The surface that this binder covered was mostly helical. One part of it offered histidine, arginine and glutamine side chains, and another, near the end of the chain, mixed leucines and a methionine with polar and charged neighbours. It belonged to our target, a hemerythrin-like domain-containing protein from Oxalobacteraceae.

Here is the target sequence: MATTDDPARPEPHAAFPADNPVQALLRDHDLVRKLADKYQNTQSADVRKQAATQLIQAIHMHSRLEEGVFYPGVRRVDPNLIARFEEDHLAVDDLLATLQGMSLDEARAEPLVHELIDAVLSHIRQEETQLFPELKQAALDLTSIGLEMQAFEANLVHMQAQLSDRAAQH

And here is the starting minibinder, 68 residues long: RRRYMLFMFKSDGELDDDVVEDIMDDLEEVVREIVGDDDNVRVSVSYDRLDNGEVNIRAYVEEDDDDD

Computed backbone of the complex, before any changes:
């Protein structure tokens, strides 16, 4: 009568990890898509500028997380694919640096933001369709990688908040 | 061989030079905490003032190649 396992019972929390790096990256991808949609579909200049500002920061943070922790952690699964994604990041990083060095009020900023959106949406789609399926089939310890990413992201977010607070004070 | 912008910050308006210097010092310190004290890693911070008064501050990390 007594069974120790019920097949309908959810897995323990450790087997259902919030720290999974794929889930973390998908969360970032959803944010980027949402901000890109906001930029492309609003007629308010102020909302558009705010969306572009947030988009640039979100893409930059996401790229650092991938370059610093995720790509090194999963590289051996498909080194050639990761190298191609790192090339995509070089192009994206160039756009980010260019946009960072100008006012988003400038007329020439708009085509560069569109170029950034196109490049990033293409890149994240390729990660989702080519890399993430390979990781599901690989026997990697993704939990350890996810914990490292979480710590790295927390440091970046904390520093960004401190800089913003410093700038708000005189 | 590897150089990347680890952090970037753009103000919402003008900042006094003293505020900019304080931000640059804080940024360099925190970036070193993230990358560690390895002598093969260099941290540099720079800034621009844009025509609209905004200040763009960036922190770069340069890592020497540890080739075999």
């Amino acid at each position: 009568m007594a069974t120790t396992d019920d097949p309908a019972r959810p897995e323990p929390h450790a087997a259902f990890p919030a720290d999974n790096p794929v889930q973390a990256l998908l969360r970032d991808h959803d944010l980027v898509r949402k901000l890109a949609d906001k930029y492309q579909n609003t007629q308010s200049a102020d909302v558009r500028k705010q969306a572009a500002t947030q988009l640039i920061q979100a893409i930059h943070m996401h790229s650092r997380l991938e370059e610093g922790v995720f790509y090194p952690g999963v590289r051996r699964v498909d080194p050639n694919l990761i190298a191609r994604f790192e090339e995509d990041h070089l192009a994206v990083d160039d756009l980010l640096a260019t946009l960072q060095g100008m006012s988003l009020d400038e007329a020439r900023a708009e085509p560069l933001v569109h170029e950034l959106i196109d490049a990033v949406l293409s890149h994240i789609r390729q990660e989702e369709t080519q890399l993430f399926p390979e990781l599901k089939q690989a026997a990697l310890d993704l939990t350890s990688i996810g914990l490292e990413m979480q710590a790295f992201e927390a440091n970046l977010v904390h520093m960004q908040a401190q800089l913003s607070d410093r700038a708000a004070q005189h | 061989r590897r150089r990347y912008m680890l952090f970037m910050f753009k103000s919402d308006g003008e900042l006094d030079d003293d505020v900019v210097e304080d931000i640059m010092d804080d940024l360099e310190e925190v970036v070193r905490e993230i990358v560690g004290d390895d002598d093969n890693v260099r941290v540099s911070v720079s800034y621009d003032r844009l025509d609209n008064g905004e200040v763009n501050i960036r922190a770069y990390v340069e890592e020497d190649d540890d080739d075999d």

The binder laid its first strand and first helix against this surface, with further contacts from its second and third strands. At each step, a script made one or more replacements in the best design so far, which I'll call the parent. Every structure and every effect on binding was computed, so take them as plausible predictions, not measurements.

## Step 1: F7W and E54L

Introduced together, F7W in the first strand and E54L in the third gave a predicted affinity that was badly compromised. The binder's Phe7 had rested against target Leu156 and Met159, and its Glu54 had formed a salt bridge with target Lys49. The variant could not be placed reliably on the target, so I can't say whether the bigger ring or the lost charge mattered more. The parent stayed.

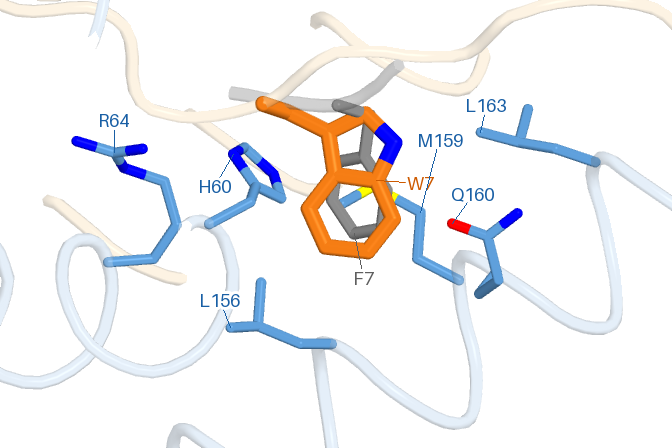
F7W near target Leu156, Met159 and Leu163, with the old side chain gray, the new one orange and target residues blue. In every panel, a dashed line is a polar contact in that particular model; some don't hold up in repeat predictions, and the text doesn't count them.

## Step 2: M5L

Under M5L, in the first strand, modelled binding was far worse, and the replacement was dropped. Binder Met5 had touched target Ala97, whereas leucine leaned on target His60 and added a backbone hydrogen bond to target Arg64. Farther away, the binder's Phe9, Lys10 and Asn52 lost hydrogen bonds to target Gln100, Leu99 and Ser103, respectively. Perhaps the branched side chain shifted how this parent's strand sat.

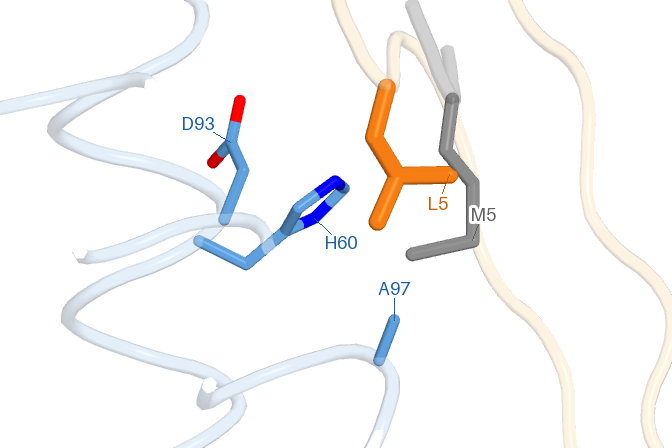
M5L beside target His60, Asp93 and Ala97.

## Step 3: F9W and D26L

The predicted grip of the variant with F9W and D26L tightened, and it became the parent. In the binder's first strand, Trp9 kept phenylalanine's contacts, reached target Gln160 and Ser164, and hydrogen-bonded to that serine. Tryptophan offers both a broader ring and a hydrogen-bond donor. In the helix, Leu26 traded aspartate's salt bridge with target Arg166 for nonpolar contact with that arginine and Leu163. Either change could have helped; this step didn't separate them.

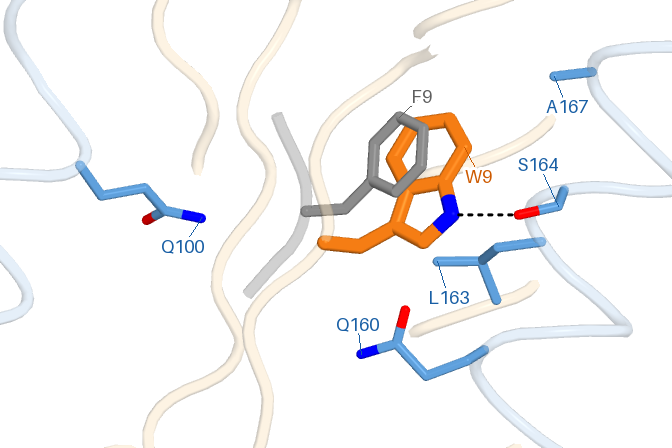
F9W among target Gln100, Gln160, Leu163, Ser164 and Ala167.

## Step 4: R58L

Swapping in R58L, in the third strand, left a binder predicted to be about equally good, so the parent stayed. Binder Arg58 had lain against target Ala97 and Gln100, hydrogen-bonding to the latter, while leucine only grazed Ala97. The binder's Lys10 picked up contacts with Gln100, which may have made up the difference.

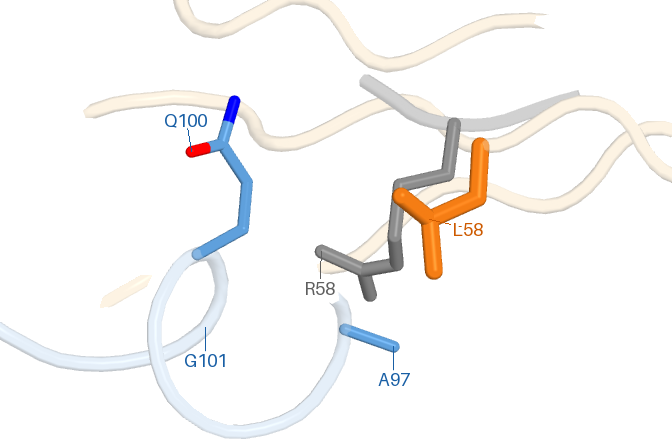
R58L beside target Ala97, Gln100 and Gly101.

## Step 5: D22Y

As a result of D22Y, in the helix, computed affinity decreased sharply. Binder Asp22 had made a salt bridge with target Arg166 and a hydrogen bond with target His170. Tyrosine still touched both but made neither bond, suggesting that this spot valued a negative charge above extra surface. The aspartate was kept.

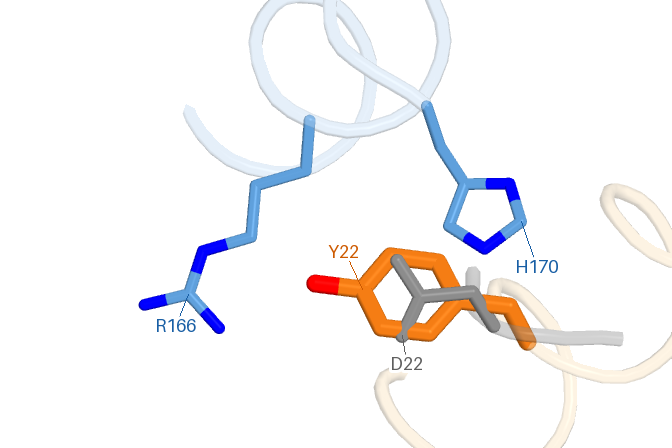
D22Y with target Arg166 and His170.

## Step 6: M5L

Introduced into the current parent, M5L gave an improved predicted affinity and was carried forward. Like the methionine before it, binder Leu5 touched target His60 and made a backbone hydrogen bond to target Arg64, but it exchanged target Leu96 for Asp93. Some contacts elsewhere disappeared, including binder Arg2's salt bridge with target Glu67, so the contacts don't readily explain the gain. Notice that this same replacement had fared badly before Trp9 and Leu26 entered the binder. Its effect depended on the background.

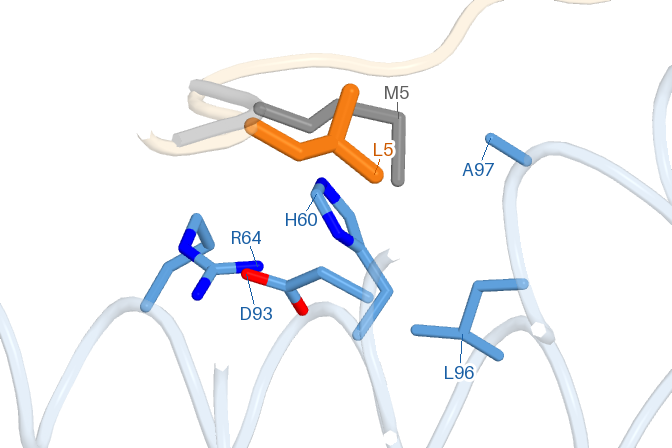
M5L among target His60, Arg64, Asp93 and Leu96.

## Step 7: M8S and W9L

Under M8S and W9L, neighbours in the first strand, predicted binding was far worse. Binder Met8 had lain against target His60 and Gln100, and Trp9 had covered the target helix from Gln160 to Ala167. With both side chains smaller, no trustworthy bound arrangement emerged. Lost packing is a reasonable guess, though I can't divide the blame. Neither replacement was kept.

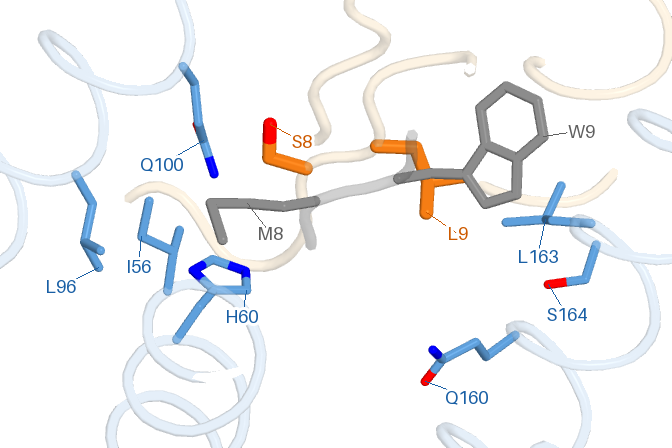
M8S and W9L with target His60, Gln100, Gln160, Leu163 and Ser164.

## Step 8: W9F

The modelled grip of the W9F variant loosened greatly, so tryptophan stayed. Binder Phe9 still met target Leu163, Ser164 and Ala167, but lost the contact with Gln160, the hydrogen bond to Ser164 and the backbone bond to Gln100. The binder's Arg58 also let go of the target. This reversal isolated position 9, and it suggests that tryptophan's size and ring NH supplied something a plain aromatic ring could not.

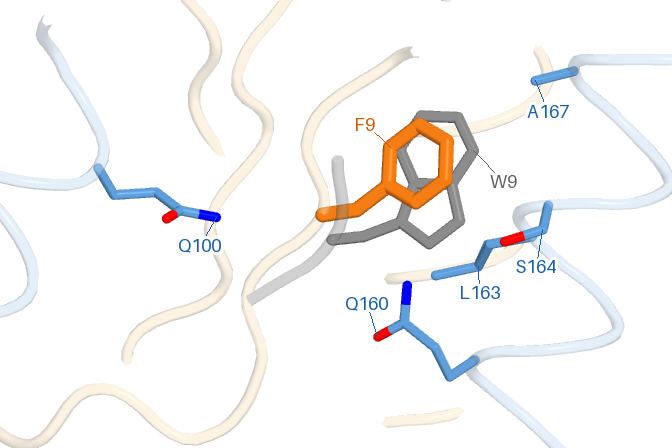
W9F among target Gln100, Gln160, Leu163, Ser164 and Ala167.

## Step 9: L5T and M8S

Swapping in L5T and M8S left a binder predicted to be weaker, and the parent stood. Binder Thr5 kept the backbone bond to target Arg64, and Ser8 hydrogen-bonded to target Gln100, but position 8 lost its backbone bond to target Gln160. Neither small polar side chain covered target His60 as leucine and methionine had. That loss may have been the cost, although the replacements were only judged as a pair.

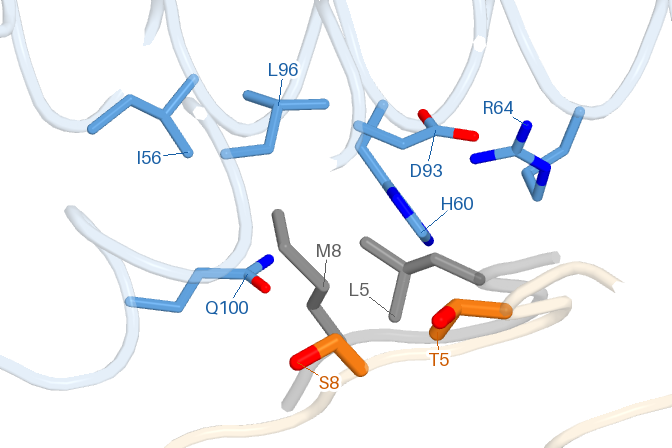
L5T and M8S near target His60, Arg64, Asp93 and Gln100.

## Step 10: D22H

As a result of D22H, expected affinity fell steeply, and the replacement was discarded. Binder His22 stayed against target Arg166, without aspartate's salt bridge or its hydrogen bond to target His170. Histidine is usually neutral, so, as with tyrosine, the missing negative charge was a likely cause.

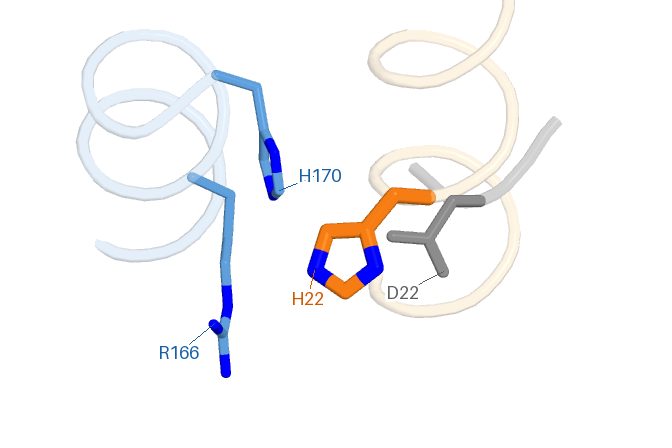
D22H beside target Arg166 and His170.

## Step 11: L26E

Introduced into the binder's helix, L26E severely compromised the predicted affinity. Glutamate formed a salt bridge with target Arg166, but gave up leucine's snug contact with that residue and Leu163, while binder Asp22 lost its own bridge to the arginine. The two acids may have competed for one partner, so that the binder sacrificed nonpolar contact merely to move a salt bridge. Leucine remained.

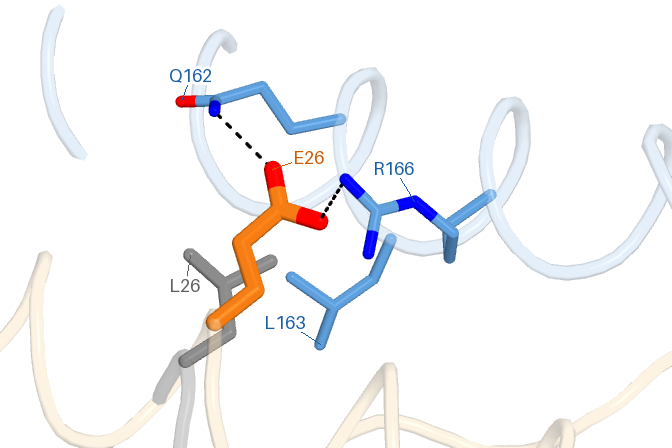
L26E with target Gln162, Leu163 and Arg166.

## Step 12: W9H and I57Q

Under W9H and I57Q, computed binding was far worse, and the parent was retained. Binder Trp9 had spread across the target helix, while Ile57, in the binder's third strand, had only brushed target Gln100. The variant's position was too uncertain to read contacts from. Histidine may have been too small, or glutamine may have unsettled the binder's own fold.

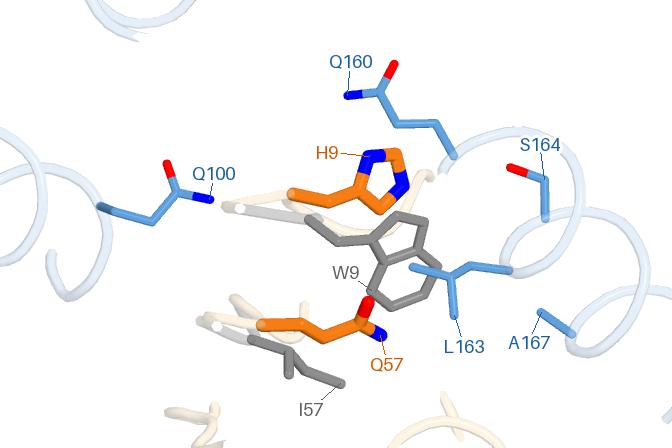
W9H and I57Q near target Gln100, Gln160, Leu163 and Ser164.

## Step 13: D22L

The predicted grip of the D22L variant loosened markedly, so aspartate stayed again. Leucine scarcely reached target Arg166 and His170, and its side chain could bond with neither. Tyrosine, histidine and leucine differ widely in shape, but all lack a carboxylate, which was the simplest explanation for their shared outcome.

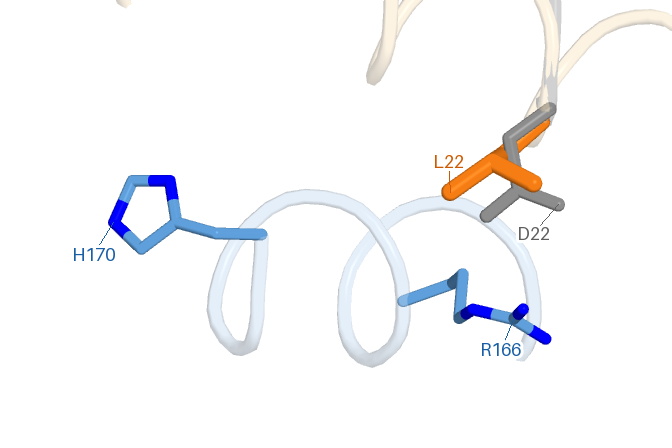
D22L next to target Arg166 and His170.

## Step 14: L27W

Swapping in L27W, in the helix, left what was predicted to be a much weaker binder, and it was set aside. Binder Leu27 had sat against target Leu163. With tryptophan there, no dependable complex was found. The bulky ring may not have fitted, but there were no reliable contacts to confirm that.

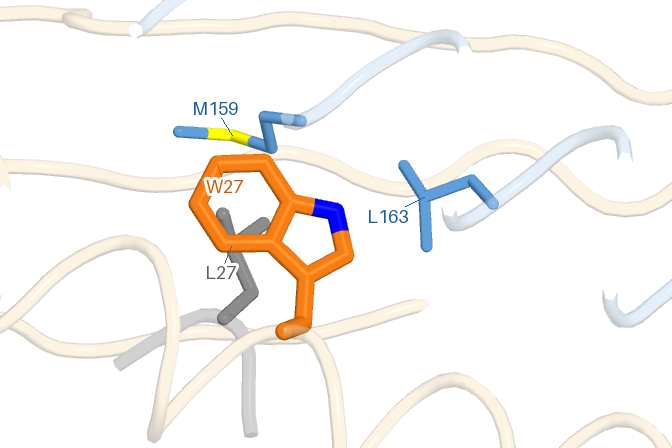
L27W beside target Met159 and Leu163.

## Step 15: I57L

With I57L, modelled affinity roughly held, and the parent was unchanged. Where isoleucine had only skimmed target Gln100, binder Leu57 made a backbone hydrogen bond to it. The binder's Leu6 and Ile34 gained contacts with target Phe152 and Asn155, but its Arg2 came near the similarly charged target Arg75. These effects may have cancelled.

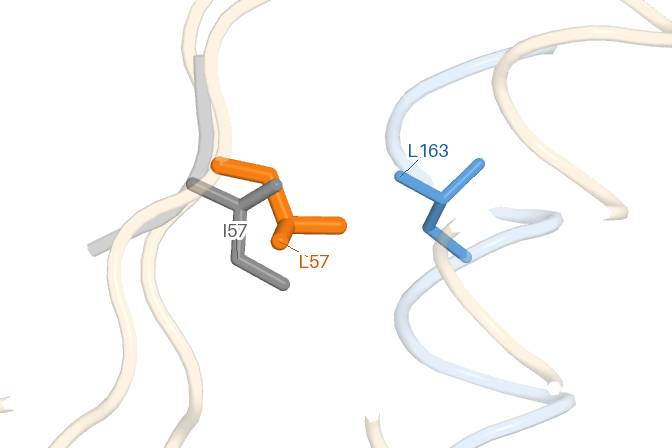
I57L with target Leu163.

## Step 16: V30L

Introduced into the helix, V30L improved the predicted affinity and was kept. Binder Val30 had touched target Met159, and the longer leucine held that contact while reaching target Gln162. Elsewhere, binder Phe7 settled against target Leu156 and Leu163, and binder Arg2 regained its salt bridge with target Glu67. The extra carbon may have helped the surfaces sit together more fully.

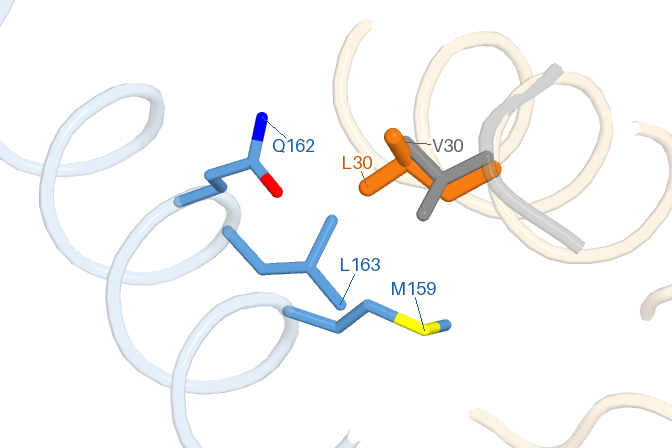
V30L among target Met159, Gln162 and Leu163.

## The design and its interface

That variant was the best overall. It carried M5L, F9W, D26L and V30L, had a confidently modelled interface, and was predicted to bind far better than the starting design.

Here is its sequence: RRRYLLFMWKSDGELDDDVVEDIMDLLEELVREIVGDDDNVRVSVSYDRLDNGEVNIRAYVEEDDDDD

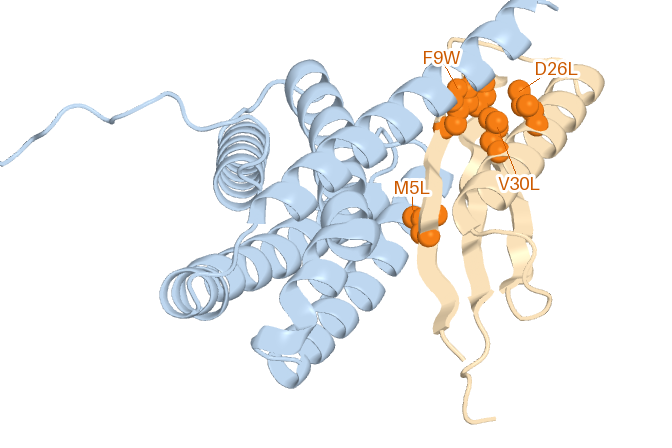
The whole final complex, with the target pale blue, the binder pale orange and the side chains that differ from the start as orange spheres.

So what did this target want from a binder? Along the first strand, the predictions favored tryptophan at position 9, covering target Gln160, Leu163 and Ala167 and hydrogen-bonding to Ser164. They also favored sizeable nonpolar side chains at binder positions 5 and 8, against target His60, although leucine beat methionine at 5 only once Trp9 and Leu26 were present. Along the binder's helix, they favored aspartate at 22, facing target Arg166 and His170, and leucines at 26 and 30, covering the target stretch from Met159 to Arg166.

The predictions argued against removing the charge at binder position 22, putting glutamate at 26, forcing tryptophan into 27, shrinking the ring at 9, or making 5 and 8 both small and polar. Leucine at 57 or 58 made little difference. On the whole, they favored a well-fitted nonpolar face across strand and helix, with an acid placed to meet the target's arginine.